Q: The target is holo-[acyl-carrier-protein] synthase from Exiguobacterium sibiricum: MIFGIGLDLVELEQIRQTLERQPRIVKRVLTAEEQNRFYTLSDKRQLEYLAGRFAAKEAFVKAFGTGIGADVSWLDLEVLNEASGRPVMTGPFEGTIHLSITHSDHYAAAQVLLEKRSSDVSTNLDRN

The starting design is a 77-residue minibinder: DDEAESVQKQLDRLAEQAKKLKDRYQRSGDPDGFREIALKIIDQQRALMKYLVDRYPGVDASAFEAELDELERLVRQ

How does it sit?

A: Two helices lie across the target's strands. Helix 1 runs along target residues M1 to L9, while helix 2 covers the stretch from S100 to E115, with binder I37 nestled among target L9, T102, Y107 and A109. All structures and binding changes here are computed, not measured.

Q: The first trial puts E36D, Q45L and R55K into the binder. What happens?

A: Predicted affinity decreases sharply. All three lie on helix 2. L45 cannot make glutamine's hydrogen bond to target Q111, and the shorter D36 only grazes target S104, while K55 preserves the salt bridge to target E115. The weakened contacts are plausible causes, but no mutation is isolated.

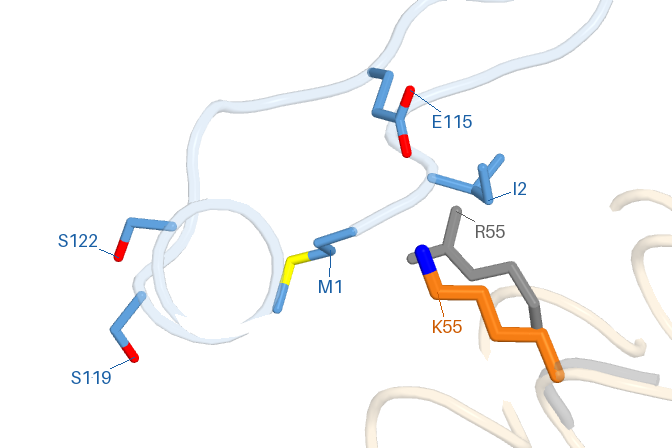
R55K near target M1, I2, E115, S119 and S122, with the old side chain gray, the new one orange and target residues blue. The close-ups each come from a single predicted structure, whose polar contacts are dashed; the discussion ignores those that don't recur across predictions.

Q: What about F34M and L48T, again from the starting design?

A: They come out ahead in the prediction, giving the best design so far. On helix 2, M34 keeps phenylalanine's contact with target Y107 but leaves target L9, which binder I41 now reaches. T48 exchanges leucine's packing against target I5 for a hydrogen bond to target Q111, and binder Y51 settles against target L113. A small hydroxyl side chain may suit the amide of Q111, though either mutation could supply the gain.

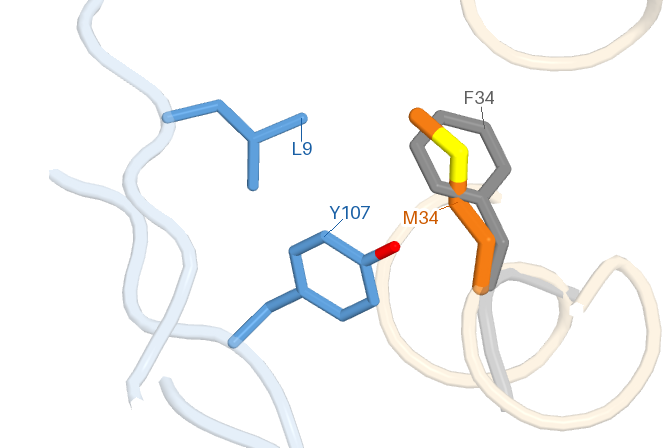
F34M beside target L9 and Y107.

Q: With those carried forward, what do Q8N and D12G do?

A: The prediction is essentially level, so neither is kept. These helix 1 positions have no lasting contact with the target before or after, which may explain why even glycine, a poor helix former, is tolerated.

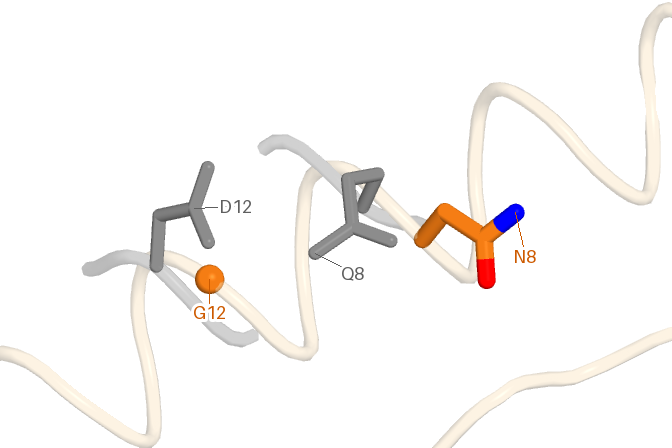
Q8N and D12G, with no target residue near enough to draw.

Q: And A47K with R55K?

A: Predicted affinity hardly moves, and the pair is set aside. Position 47 stays clear of the target. R55 has no stable partner in the best design so far, and K55 gains a salt bridge to target E115. Meanwhile, binder Y51 and L52 lose their packing against target L113 and I5 respectively, perhaps offsetting it.

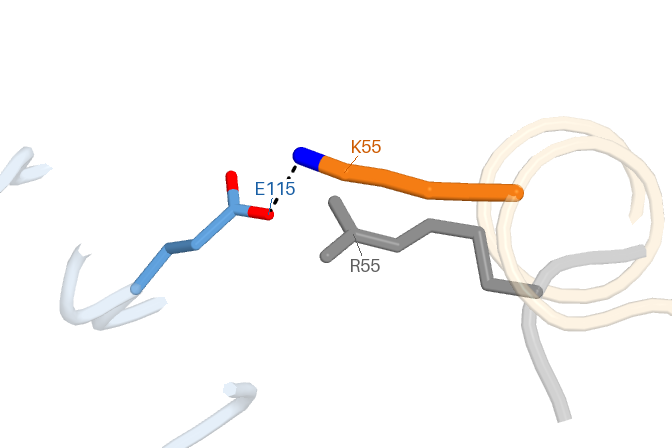
R55K beside target E115.

Q: How does the trial of R13P, K40E and Y56F fare?

A: It is far inferior by the score. R13 and K40 donate hydrogen bonds to the target backbone at I5 and H103 respectively, and both bonds disappear. Neither proline nor glutamate has a side chain suited to that role, and proline may also distort helix 1. In the loop, F56 rests against target I2 as tyrosine does, so it seems the least likely cause.

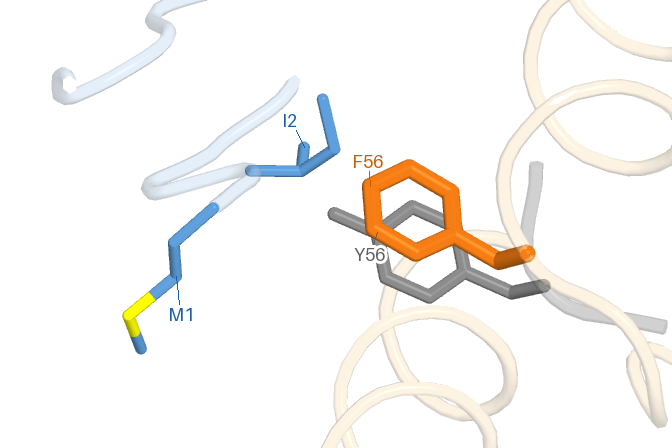
Y56F beside target M1 and I2.

Q: What comes of D2P and L39F?

A: They leave predicted binding about where it is and are dropped. Neither position engages the target with either side chain. Proline is generally easier to accommodate at the very start of a helix, where position 2 sits, than in the middle.

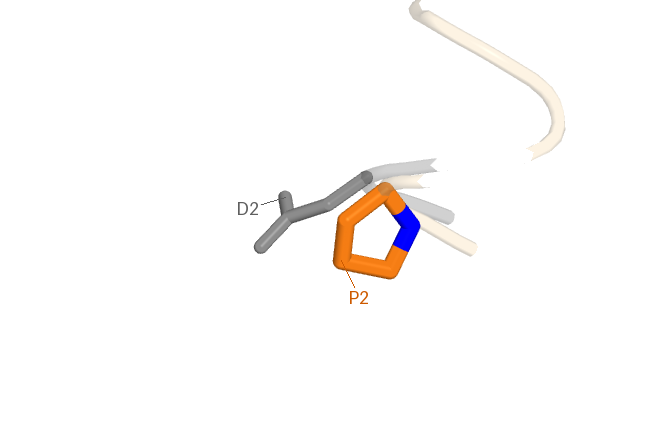
D2P, with no target residue within drawing range.

Q: What about V7A and L68I?

A: The design is comparable by the score, and nothing is carried forward. A7 loses valine's contact with target I2, but binder Q10 now leans on that residue and may compensate. Position 68, on helix 3, remains off the interface.

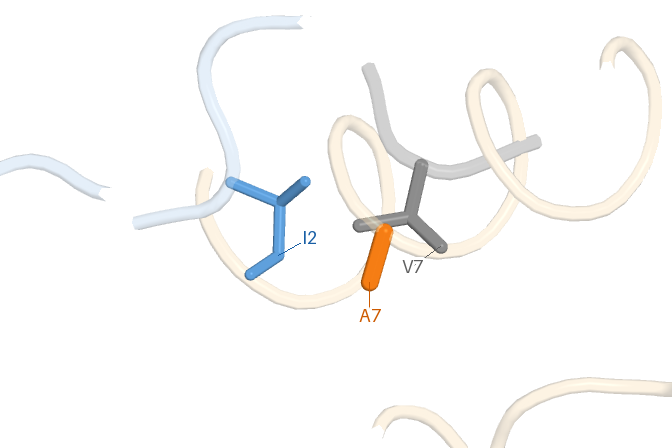
V7A beside target I2.

Q: How do R13Y and S28Y turn out?

A: There is no appreciable change in predicted affinity, so they are not retained. Y13 gives up arginine's hydrogen bond to the backbone of target I5 and merely brushes that region. Y28, in a loop, loses serine's faint contact with target Y107. The bond from R13 thus appears dispensable, pointing to proline itself or K40E in the R13P trial.

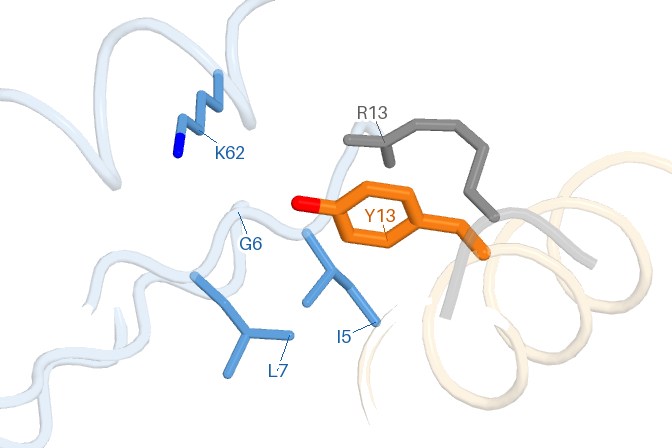
R13Y near target I5, G6, L7 and K62.

Q: And E3D with L14Y?

A: This trial roughly ties in the prediction, and the best design so far stands. Where leucine meets only target I5, Y14 also reaches target L7 and hydrogen-bonds to target Q111. However, binder Q45 loses its own bond to Q111, binder Q10 and R13 lose theirs to the I5 backbone, and D3 has less hold on target M1. The larger ring seems to trade one set of contacts for another.

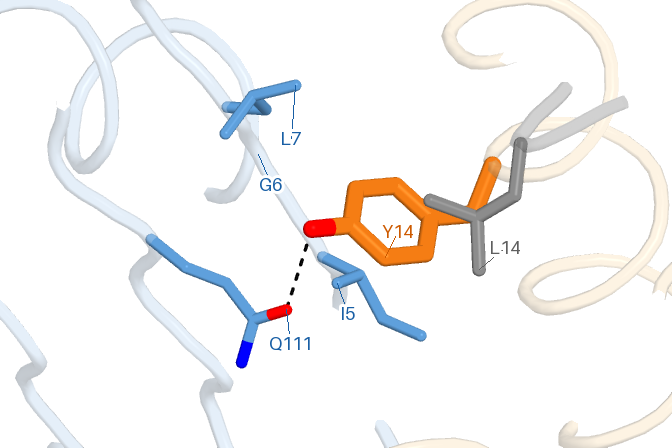
L14Y among target I5, G6, L7 and Q111.

Q: What is the result of E36N, Y51F and L52A?

A: Together they are predicted to impair binding. Each removes something from helix 2. N36 lets go of target S104. F51 still lies against target L113 and adds target I2, but lacks the hydroxyl that bonds to target E115. A52 scarcely reaches target I2, whereas leucine covers both I2 and I5. Their shares of the loss cannot be separated.

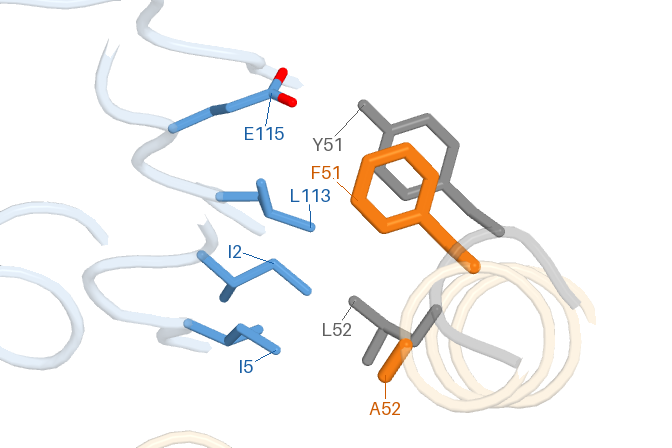
Y51F and L52A near target I2, I5, L113 and E115.

Q: What about Q10V, Q44I and R55K?

A: Predicted affinity increases, and this becomes the best design so far. V10 gives up glutamine's hydrogen bond to the target backbone and sits against target I2 and I5, a good chemical match for a nonpolar side chain. Q44 only skims target S100 and Q111, whereas I44 fits against both and T102, presumably using the carbon portions of these polar residues. K55 forms the salt bridge with target E115. Since R55K brings no gain alongside A47K, the new packing is the likelier explanation.

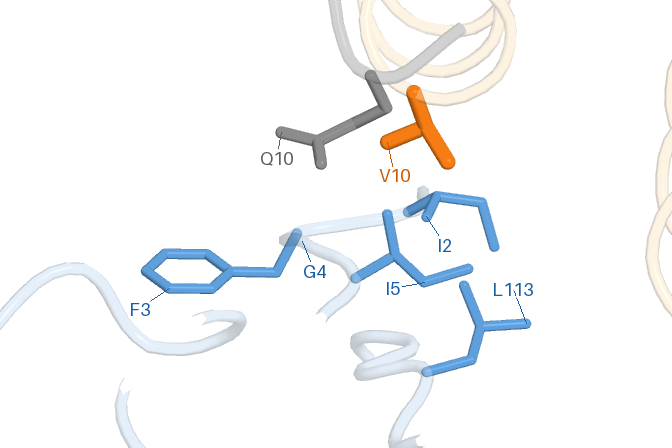
Q10V near target I2, F3, G4, I5 and L113.

Q: From that design, what do L14I, I44Q and K55R do?

A: They come out behind in the prediction. I14 retains the contact with target I5, and R55 pairs with target D120 as well as E115. Q44 gains a hydrogen bond to target S100 but no longer covers target T102. This fits the idea that nonpolar packing at 44 is worth more than an added polar bond, although isoleucine at 14 may also suit the helix less well than leucine.

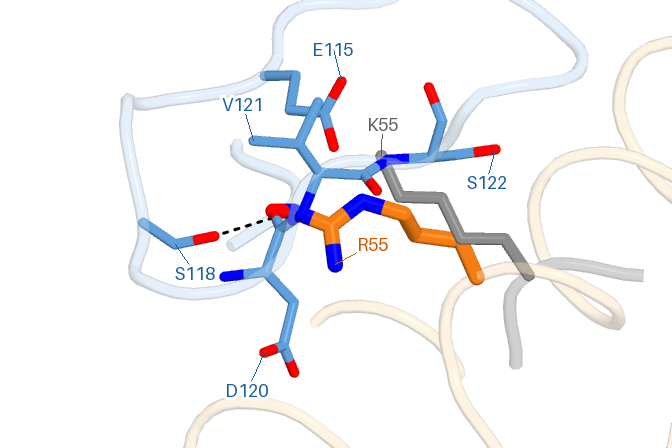
K55R near target E115, S118, D120, V121 and S122.

Q: How do S6A, R13K and G33E fare?

A: They are predicted to impair binding severely. Beforehand, S6 lightly touches target M1 and I2, R13 rests on target I5, and G33, on helix 2, just meets target H106 and Y107. The variant cannot be placed reliably on the target, so there are no new contacts to explain the loss.

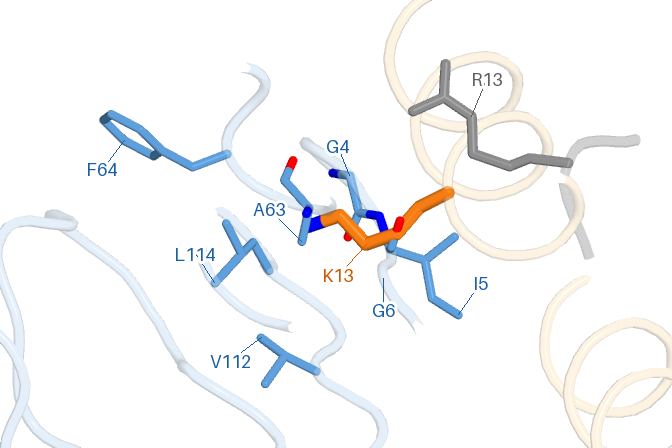
R13K, overlaid on the earlier design's pose, near target G4, I5, G6, A63, F64, V112 and L114.

Q: And D2P with G33E?

A: Predicted affinity decreases steeply, again with no dependable binding position. D2 has no steady partner on the target, and D2P is tolerated in its earlier trial, so suspicion falls on G33E.

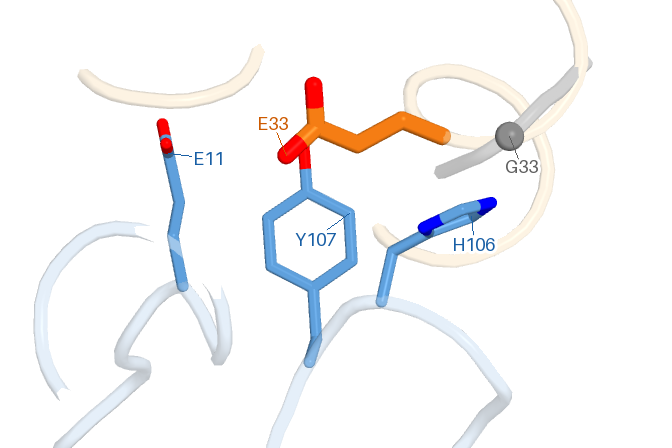
G33E, overlaid on the earlier design's pose, near target E11, H106 and Y107.

Q: What about S6A with G33E?

A: That pair comes out far behind in the prediction, and its placement is uncertain, so the drop does not require R13K. Glycine may let helix 2 approach target H106 and Y107 closely, where glutamate would add bulk and bring a negative charge near target E11.

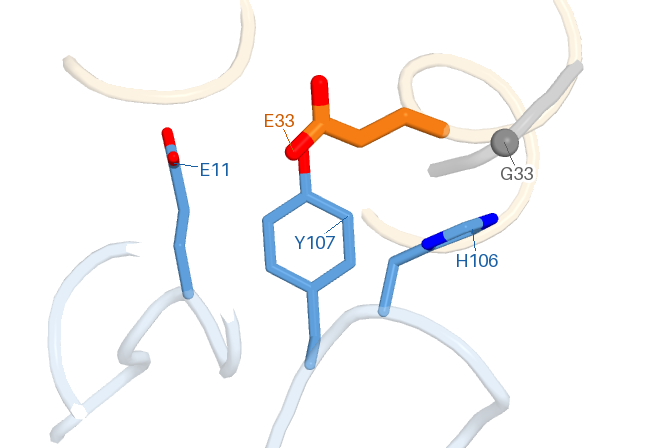
G33E from the variant with S6A, laid onto the earlier pose beside target E11, H106 and Y107.

Q: And G33E with D60N?

A: It too is greatly inferior by the score, with no trustworthy arrangement on the target. D60 lies in a binder loop without stable target contacts. G33E is never tested alone, but the same result with different companions strongly implicates it.

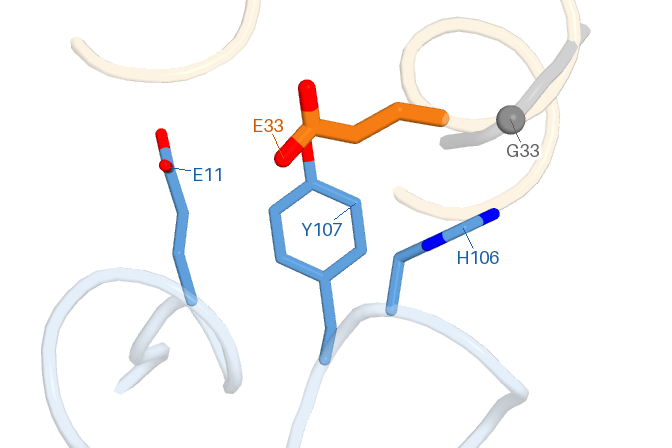
G33E from the variant with D60N, laid onto the earlier pose beside target E11, H106 and Y107.

Q: What happens with R24H, K40Q and L52A?

A: Predicted affinity decreases. The shorter H24 loses arginine's hydrogen bond to the backbone of target L9 and most of its packing there. Q40 bonds to target T102 in place of the H103 backbone, and A52 loses leucine's contact with target I2. Reduced reach may matter at all three sites. Mutations at 40 and 52 also feature in earlier losses, though always with others.

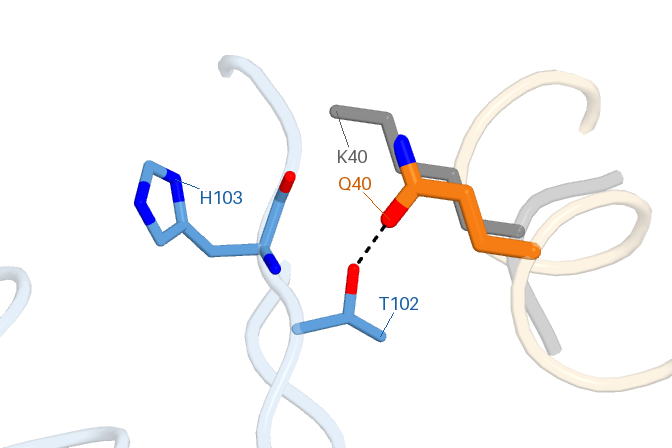
K40Q beside target T102 and H103.

Q: Which design is best overall?

A: The one carrying Q10V, F34M, Q44I, L48T and R55K. It comes out ahead of the start in the prediction and has a confidently modelled interface.

Its sequence is: DDEAESVQKVLDRLAEQAKKLKDRYQRSGDPDGMREIALKIIDIQRATMKYLVDKYPGVDASAFEAELDELERLVRQ

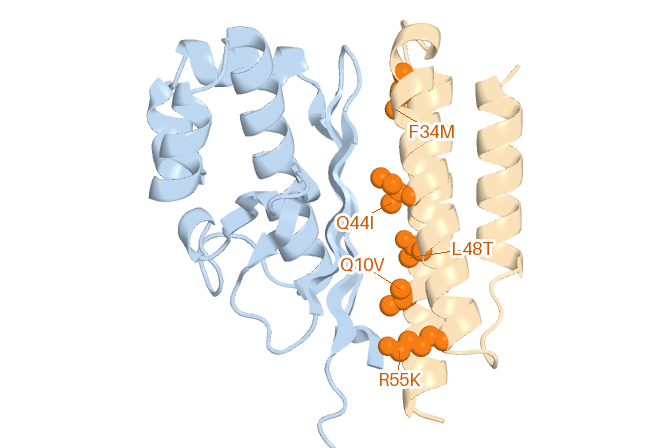
The whole final complex, with the target pale blue, the binder pale orange and side chains that differ from the start as orange spheres.

Q: What does this target want from a binder?

A: The predictions favor nonpolar side chains along its strands. Binder V10, L14 and L52 cover the patch at target I2 and I5, and binder I37 and I41 cover target L9 and A109. Binder M34 meets target Y107, and I44 lies across target S100, T102 and Q111.

Around that packing, they favor polar groups with the right reach: long, basic R24 and K40 for the target backbone at L9 and H103, a small hydroxyl at 48 for target Q111, and Y51 and K55 for target E115. These preferences are inferred from contacts and grouped mutations.

They argue most clearly against replacing the binder's G33 with glutamate. More tentatively, they disfavor proline in the middle of helix 1, an acid at 40, leucine at 45 and shrinking L52 to alanine. Mutations confined to positions away from the interface make little difference to predicted binding.